# Questions at an Interface: A Binder for the DUF3168 Domain-Containing Protein from Azospirillum

Target sequence, DUF3168 domain-containing protein: MSTAADTLQAALYARLTAALAPVPVFDGAPAGQSYPYATIGDVSASAGPLVDVETEEHLVTVHVWSDQGGYTETNTLLASIKTALHDRPLTVAGFEPVRPVYRSSTAFTQPDGVIRHGVIQFRALIVRP

Starting binder sequence: GRDYRAELDSITNHDDFIALVIDMQENLGEAGRRLAAVFQPPPGKPAPPGDPAAPLITPEYLRRLRLDPEQVEFFKNIFRDRMEQFEDELYQ

Computed backbone of the complex, before any changes:
Amino acid sequence: MSTAADTLQAALYARLTAALAPVPVFDGAPAGQSYPYATIGDVSASAGPLVDVETEEHLVTVHVWSDQGGYTETNTLLASIKTALHDRPLTVAGFEPVRPVYRSSTAFTQPDGVIRHGVIQFRALIVRP
Amino acid sequence: GRDYRAELDSITNHDDFIALVIDMQENLGEAGRRLAAVFQPPPGKPAPPGDPAAPLITPEYLRRLRLDPEQVEFFKNIFRDRMEQFEDELYQ
Repeated sequence: MSTAADTLQAALYARLTAALAPVPVFDGAPAGQSYPYATIGDVSASAGPLVDVETEEHLVTVHVWSDQGGYTETNTLLASIKTALHDRPLTVAGFEPVRPVYRSSTAFTQPDGVIRHGVIQFRALIVRP
Repeated sequence: GRDYRAELDSITNHDDFIALVIDMQENLGEAGRRLAAVFQPPPGKPAPPGDPAAPLITPEYLRRLRLDPEQVEFFKNIFRDRMEQFEDELYQ
């Protein structure tokens, strides 16, 4: 039986794969994967700020990596992810439609001075049936 | 015990933030590794053998990051949100 987190991740994977094509999206990228690509990071659940057992807050993180000089490719991918997910209903099997809400994003250069790493975070509320 | 949330809130610069990230990864077990994983390097360099669920990121890698103040605040916010989720693990 799938948990809410597992089902949400599958829905995110399907949506982002379609939205970012031909840039691949992974749950765990293979060794040696060519740039650019995205991965869906940790999807974790908590109760919201109020004690409401009927909903769960899930924090969704998506990563992008690029070897293109400058931040144009990285920022374009982050913007595409935001457009694909922010405030748009996502069909999550067995639950009410989930509407991820953008929180923030940033990009930085990895220590090698070459690889750009983007991080974008969303909040998603899942209503328990 | 040690109040990592208060320490996180007091941080205003890159060096202090990275030092705290290294300390949390070393001292909070799985929860610390999950917090630091936001900085993960690209896949294809596996974690050291015998490590449990979350990857271990070397302190050398973390020390070489270069975050501006806006980025430090971004990651502080991520850490705050996740610490609420890891409360049981942080206060064992």

All the structures here, and every verdict on whether a change helps binding, come from computation; nothing was measured at the bench.

## Binder position 71 and the loop before it

Q: The first round makes two substitutions in the binder: serine in place of Pro41, in a loop, and phenylalanine in place of Gln71, on helix 5. How does the pair fare?

A: It comes out behind in the prediction, so the parent sequence stays as it was. In the parent, the side chain of Gln71 hydrogen-bonds to the backbone of the target's Ala107, while Pro41 only grazes the target's Trp65 and Gln110. In the variant, the model cannot place either new side chain with confidence. Phenylalanine has no polar group to replace glutamine's hydrogen bond, which probably counts against it, though the serine may share the blame.

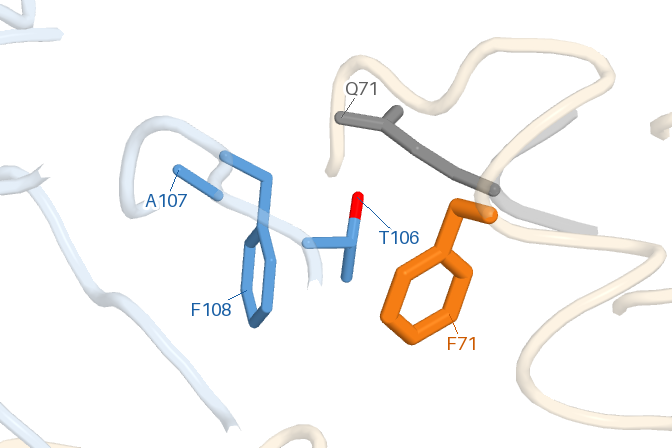
Phenylalanine in place of Gln71, with the old side chain gray, the new one orange, and the target's Thr106, Ala107 and Phe108 blue. In every panel, a dashed line is a polar contact in that particular model; the discussion ignores those that don't recur across predictions.

Q: Now leucine replaces Gln40, in the loop after helix 3, and aspartate replaces Gln71. Is this pair better suited?

A: No; it is far inferior by the score, and neither substitution is kept. Gln40 begins with a hydrogen bond to the target's His63 and a contact with Trp65, and Gln71 again reaches the backbone of Ala107. Neither replacement settles into a dependable position. Aspartate is polar but shorter than glutamine and negatively charged, so it may be unable to stand in for it. How much of the drop belongs to leucine at position 40 cannot be told.

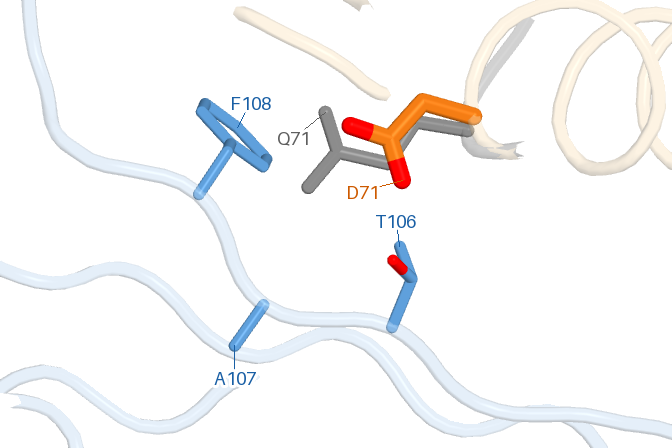
Aspartate in place of Gln71, laid onto the earlier design's pose, with the target's Thr106, Ala107 and Phe108.

## Helix 4 and the far end of helix 5

Q: What happens when isoleucine takes the place of Tyr61, on helix 4, and alanine the place of Gln85, near the end of helix 5?

A: The round finishes about level with the parent sequence, which is retained. On paper much is lost. Tyr61 gives up a hydrogen bond to the target's Gln110, and isoleucine keeps only a light touch on Pro111. Gln85 hydrogen-bonds to Ser44 and to the backbone of Ser44 and Ala45, whereas alanine merely brushes that stretch. The even result suggests that these polar contacts add little to the predicted binding, unless one substitution offsets the other.

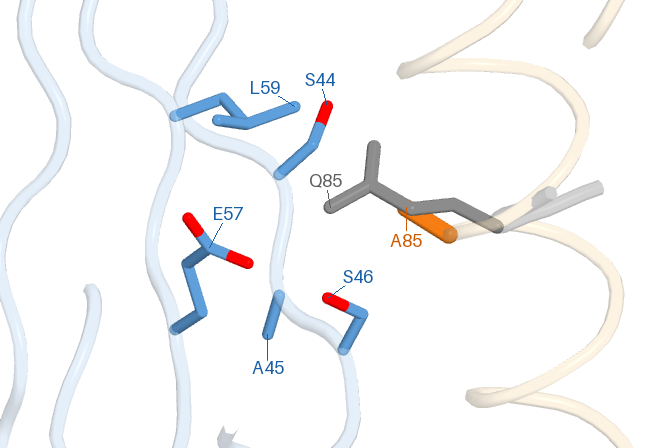
Alanine in place of Gln85, with the target's Ser44, Ala45, Ser46, Glu57 and Leu59.

Q: Position 85 is changed again, this time to leucine, along with lysine in place of Arg64 on helix 4. Does a larger greasy side chain do better there?

A: There is no real difference in the prediction, and the parent sequence carries on unchanged. Leu85 loses the hydrogen bonds but lies against the target's Ser44, Ser46 and Leu59. Lys64 rests on Pro111, just as Arg64 did, and keeps the positive charge. Leucine's new contact with Leu59 may make up for the lost polar ones.

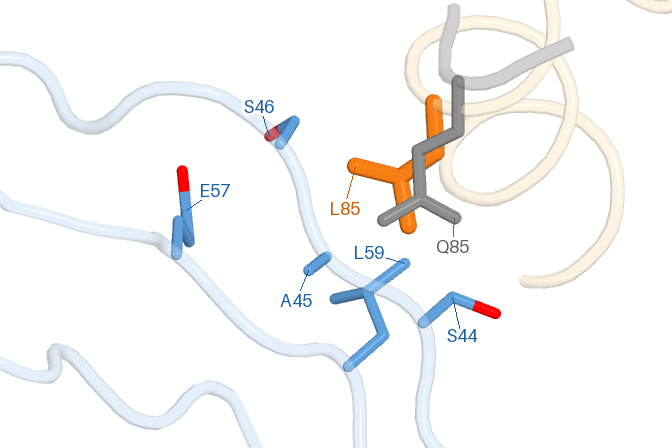
Leucine in place of Gln85, with the target's Ser44, Ala45, Ser46, Glu57 and Leu59.

## From the proline loop to the last helix

Q: Methionine replaces Pro42, in the loop after helix 3, and tyrosine replaces Leu67, in the loop before helix 5. What is the verdict?

A: The pair comes out behind, and the parent sequence keeps its proline and leucine. Yet Met42 has plenty to touch: it leaves the target's Tyr35, stays with Trp65 and Gln110, and adds Asp112 and Ile115. Tyr67 remains against Phe108, as Leu67 was, although the neighboring Leu65 loses its own contact with that residue. The contacts do not explain the poorer result.

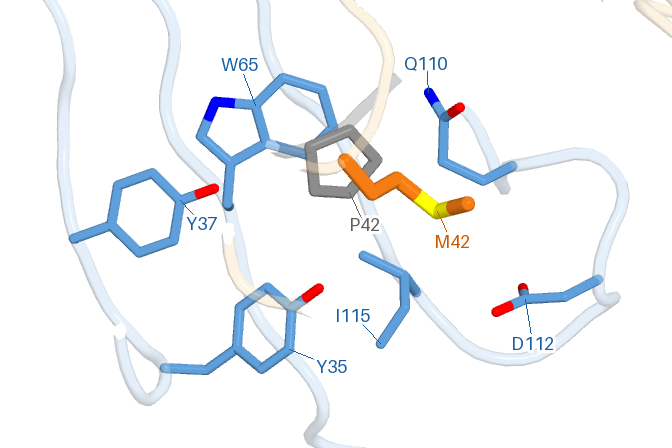
Methionine in place of Pro42, with the target's Tyr35, Tyr37, Trp65, Gln110, Asp112 and Ile115.

Q: Tryptophan goes in for Gln40 and glutamine for Asp81, on helix 5. Does removing a charge matter here?

A: By the score this round is a draw, so neither substitution is adopted. Asp81 loses its salt bridge with the target's Arg103; Gln81 instead rests on Leu59 and hydrogen-bonds to Gln121. Trp40 makes only glancing contact with Trp65, Gln110 and His117, without the old hydrogen bond to His63. The new partners of Gln81 may compensate for the lost charge pair, though the tryptophan's share remains unknown.

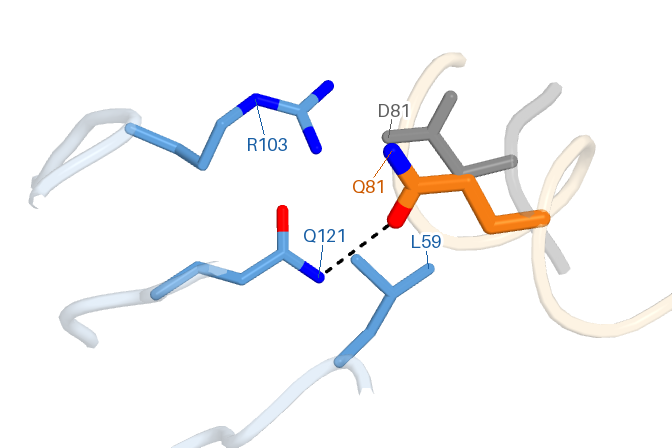
Glutamine in place of Asp81, with the target's Leu59, Arg103 and Gln121.

Q: Phenylalanine now takes the place of Tyr61, and arginine that of Leu65, just after helix 4. How does this round turn out?

A: It is inferior by the score, and both original residues remain. Leu65 starts against the target's Phe108 and Pro111, and Tyr61 against Pro111 with a hydrogen bond to Gln110. Neither new side chain has a reliable modelled position. A charged arginine probably suits a greasy spot beside Phe108 and Pro111 poorly, but the round does not separate its effect from that of Phe61.

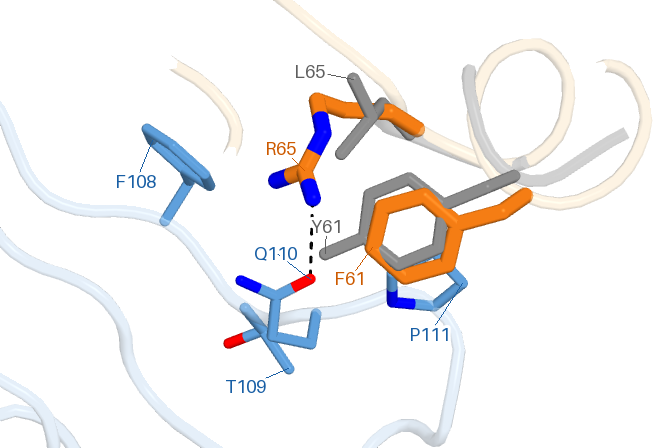
Arginine in place of Leu65 and phenylalanine in place of Tyr61, with the target's Phe108, Thr109, Gln110 and Pro111.

Q: Two helix 5 residues change together: tryptophan in place of Phe74 and histidine in place of Arg82. Does the larger ring find more to hold?

A: The outcome is level with the parent sequence, which stays in use. Phe74 touches the target's Ser104, Ser105, Thr106 and Val119, while Trp74 keeps only Thr106. His82 loses the hydrogen bond to Thr61 and skims Leu59 and Gln121. Elsewhere Pro43 gains a backbone hydrogen bond to Tyr37, while Gln85 loses contacts with Ser44 and Ser46. Why these losses cost nothing overall is not clear from the contacts.

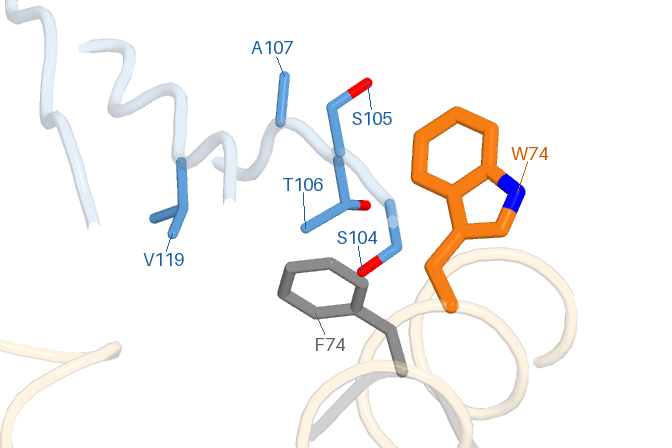
Tryptophan in place of Phe74, with the target's Ser104, Ser105, Thr106, Ala107 and Val119.

## Helix 3 and the loop that follows

Q: A single substitution this time: isoleucine in place of Val38, on helix 3. Can so small a change register?

A: It comes out ahead in the prediction, and Ile38 becomes part of the parent sequence. Both side chains lie against the target's Val119, so the list of contacts is the same before and after. Isoleucine keeps valine's branched shape and adds a little greasy bulk, which may fill the space beside Val119 better. With nothing else altered, the gain belongs to this substitution.

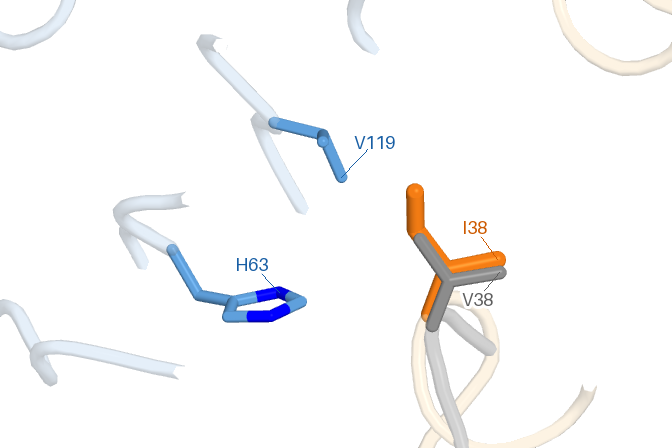
Isoleucine in place of Val38, with the target's His63 and Val119.

Q: Tyrosine replaces Pro42 while isoleucine replaces Lys45, a little further along the same loop. Does an aromatic ring improve on the proline?

A: The pair ends up behind the parent sequence and is dropped. Tyr42 leaves the target's Tyr35, keeps Trp65 and Gln110, and gains Ile115. Lys45 had only a faint contact with Ala29, and Ile45 has no lasting one. As with methionine at position 42, new contacts do not bring a better result; losing proline's rigidity may be the common cost, though each time a second substitution came along.

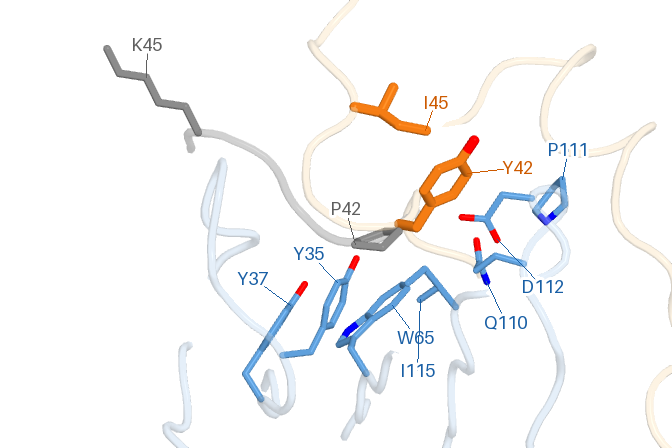
Tyrosine in place of Pro42 and isoleucine in place of Lys45, with the target's Tyr35, Tyr37, Trp65, Gln110, Pro111, Asp112 and Ile115.

Q: Asparagine takes the place of Gly44, in the loop, and leucine the place of Ile78, on helix 5. What does the pair do?

A: It is superior by the score, and both substitutions enter the parent sequence. Gly44 only skirts the target's Ala29, Pro30 and Ala31. The side chain of Asn44 hydrogen-bonds to Tyr35, Tyr37 and the backbone of Gln33, and its backbone bonds to Gly32 and Tyr37. Leu78 stays against Gln121, as Ile78 was. Asparagine's polar side chain offers hydrogen bonds that glycine cannot, a likely help, but leucine may contribute too.

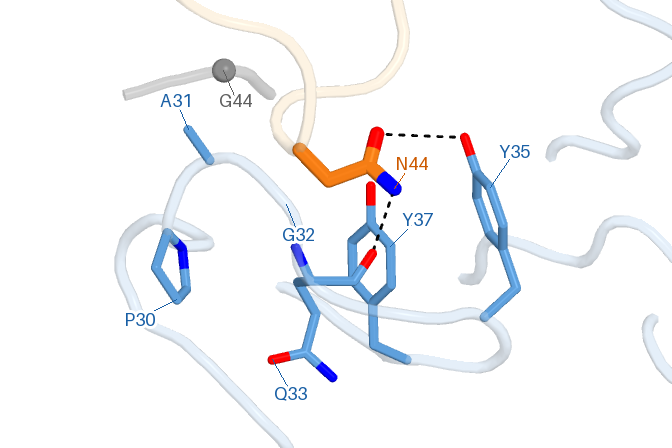
Asparagine in place of Gly44, with the target's Pro30, Ala31, Gly32, Gln33, Tyr35 and Tyr37.

## The middle of helix 5

Q: Lysine replaces Arg64 on helix 4 once more, now beside threonine in place of Phe75 on helix 5. Can a small polar residue stand in for a large ring?

A: Here it seems so: the round comes out ahead, and Lys64 and Thr75 are carried forward. Phe75 spans the target's Thr106, Phe108 and Val119. Thr75 reaches only Thr106, but adds a hydrogen bond to it. Lys64 rests on Pro111 as the arginine did. Threonine's small polar side chain may simply match Thr106 better, although the round does not isolate it from the lysine.

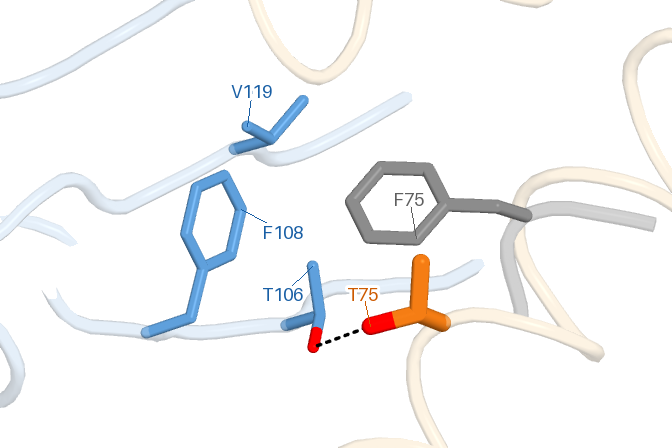
Threonine in place of Phe75, with the target's Thr106, Phe108 and Val119.

Q: Methionine goes in for Leu78 and glutamate for Asp81, neighbors along helix 5. Is either an improvement?

A: Together they make no appreciable difference, so the parent sequence retains leucine and aspartate. Met78 covers the same target residues as Leu78, from Ser104 to Gln121, and adds Ile120, but loses a backbone hydrogen bond to Gln121. Glu81 still lies against Arg103 without the salt bridge or the hydrogen bond to Ser104 that Asp81 makes. Similar greasy contact from methionine may help keep the result even.

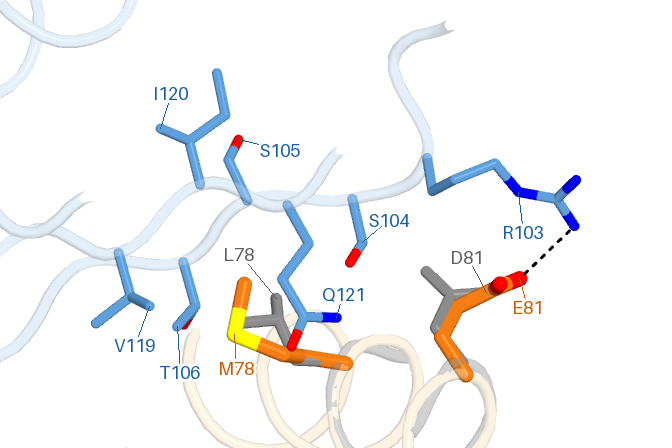
Methionine in place of Leu78 and glutamate in place of Asp81, with the target's Arg103, Ser104, Ser105, Thr106, Val119, Ile120 and Gln121.

Q: Glutamate is placed at position 81 again, with leucine in place of Ile38. Does the change of partner alter the result?

A: This version is behind in the prediction, and the parent sequence is left alone. Glu81 now forms salt bridges with both Arg103 and Arg123 of the target, so a missing charge pair is not the explanation. Leu38, like Ile38, has only light contacts. Meanwhile Leu78 and Arg82 each lose a hydrogen bond to Gln121. Leucine lacks isoleucine's branching next to the backbone and may fit less well at position 38, but that is not isolated here.

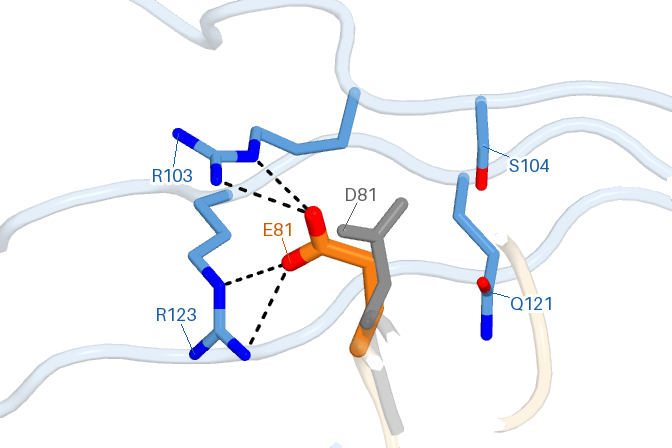
Glutamate in place of Asp81, with the target's Arg103, Ser104, Gln121 and Arg123.

## Helix 3 against Phe108, and the charged end of helix 5

Q: Tyrosine replaces Phe39, on helix 3, and aspartate replaces Glu84, on helix 5. Both look like conservative swaps; are they?

A: Not by the score: the pair falls far behind, and neither is kept. Tyr39 stays against the target's Phe108, just as Phe39 was. Glu84, however, holds a salt bridge with Arg103, and Asp84 finds no steady partner. Aspartate is one carbon shorter, so it may fall short of that arginine. So large a drop is more than the contacts can fully account for, and the tyrosine may be part of it.

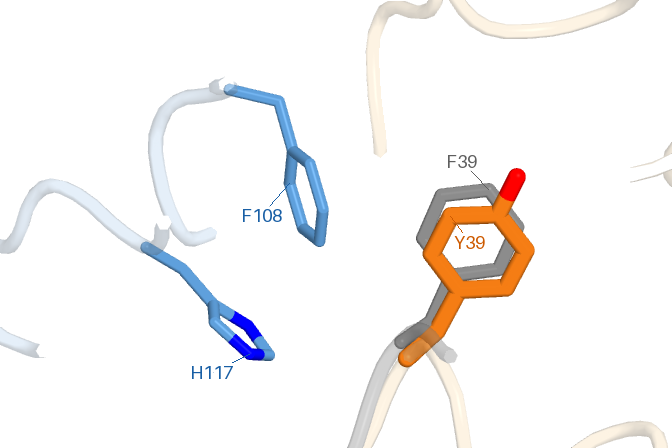
Tyrosine in place of Phe39, with the target's Phe108 and His117.

Q: Proline takes the place of Lys64, on helix 4, and arginine that of Leu78, on helix 5. What follows?

A: The round is far inferior, and the parent sequence keeps both residues. Leu78 lies against the target's Ser104, Ser105, Thr106, Val119 and Gln121, and Lys64 against Pro111; neither replacement has a trustworthy modelled position. A charged arginine is probably a poor substitute for leucine beside Val119, yet proline within a helix could also do harm, and the two effects cannot be divided.

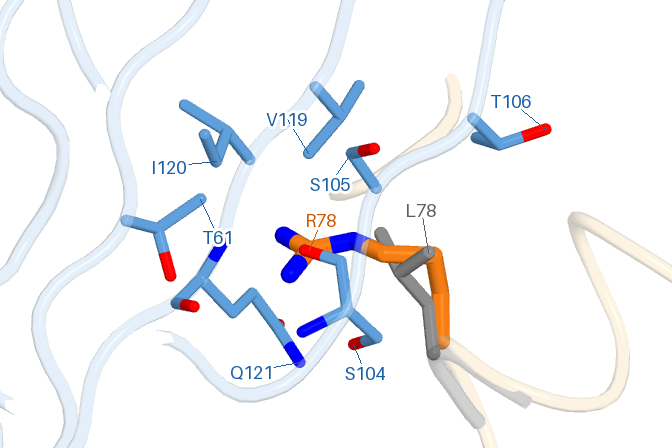
Arginine in place of Leu78, laid onto the earlier design's pose, with the target's Thr61, Ser104, Ser105, Thr106, Val119, Ile120 and Gln121.

## Helix 4 revisited, and the loop facing Trp65

Q: Proline replaces Asp51, in a loop with no steady contact to the target, and leucine replaces Tyr61, on helix 4. Does giving up the tyrosine pay?

A: The pair comes out ahead, and both substitutions join the parent sequence. Leu61 rests against the target's Pro111 as Tyr61 did, without the hydrogen bond to Gln110. Greasy contact with Pro111 may be enough at this position. Pro51 still touches nothing on the target, so any help from it would be indirect, and its share of the gain is unknown.

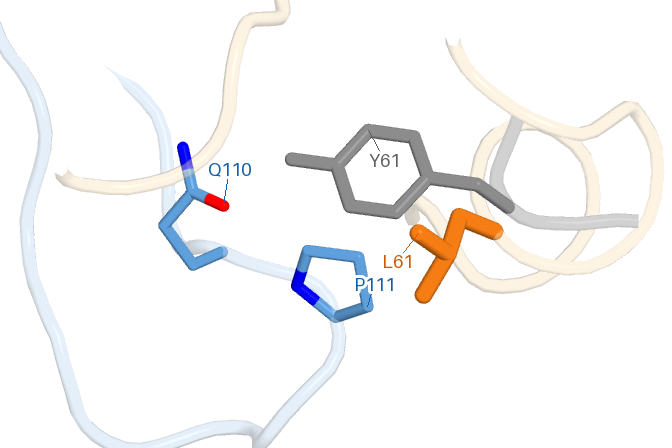
Leucine in place of Tyr61, with the target's Gln110 and Pro111.

Q: Two tyrosines come in together, one in place of Pro43, in the loop, and one in place of Arg82, on helix 5. Do they strengthen the contact?

A: They leave the design far behind the parent sequence, and both are rejected. Pro43 lies against the target's Ala29, Tyr37 and Trp65, but Tyr43 only grazes Ala29. Tyr82 keeps its contacts with Leu59 and Gln121 and the hydrogen bond to Thr61, but loses the hydrogen bond to Gln121 and the salt bridge with Asp42. Tyrosine carries no positive charge to pair with Asp42, a plausible part of the loss alongside the change at position 43.

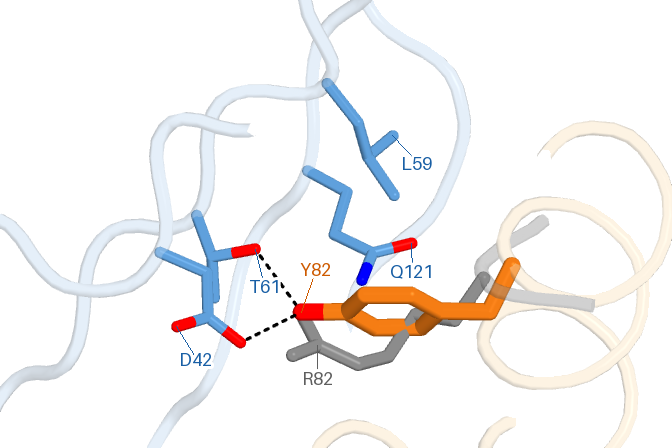
Tyrosine in place of Arg82, with the target's Asp42, Leu59, Thr61 and Gln121.

## What this target asks of a binder

The best design overall is the parent sequence that includes Pro51 and Leu61. It also carries Ile38, Asn44, Lys64, Thr75 and Leu78, and is predicted to bind far better than the starting design.

Final binder sequence: GRDYRAELDSITNHDDFIALVIDMQENLGEAGRRLAAIFQPPPNKPAPPGPPAAPLITPELLRKLRLDPEQVEFTKNLFRDRMEQFEDELYQ

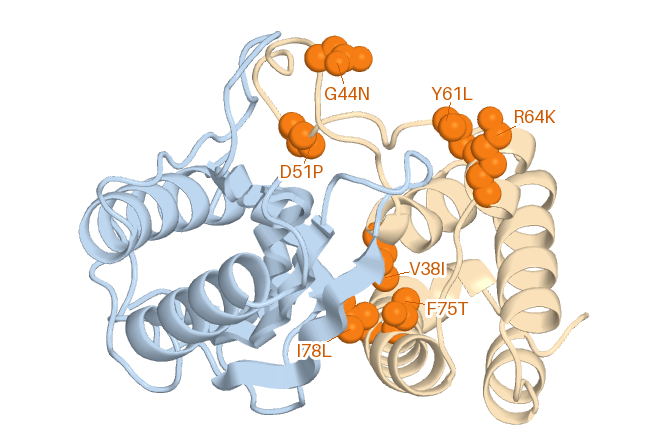
The whole final complex, with the target pale blue, the binder pale orange, and the side chains that differ from the start shown as orange spheres.

The predictions favor a binder that lays greasy side chains along the target's Phe108, Pro111 and Val119. Phe39 and Leu65 meet Phe108, Leu61 rests on Pro111, and Leu78 lies beside Val119. Methionine also seems tolerable at position 78, whereas the rounds that put arginine at 65 or 78 both fare worse. Position 38 favors isoleucine over valine, the one preference here shown by a substitution made alone.

Polar and charged side chains matter where they have a definite partner. Gln71 reaches the backbone of Ala107, and both rounds that replace it lose ground. Thr75 suits Thr106. Near the end of helix 5, the predictions favor an acid at 84 for Arg103 and a positive charge at 82 for Asp42, although histidine at 82 did no visible harm in an earlier parent sequence. Position 81 is less strict: aspartate is kept, but glutamine and glutamate each appear in a round that ends level.

In the loop, prolines at 42 and 43 are worth keeping against Trp65, since every round that replaces either comes out behind. Asparagine at 44 is a promising source of hydrogen bonds. Positions 61 and 85 look forgiving of lost hydrogen bonds, and lysine serves at 64.

The things to avoid are charge in the greasy patches, proline within helix 4, and the assumption that more contacts mean better binding. Most of these lessons come from paired substitutions, so they are best held as leanings until each change is tried alone.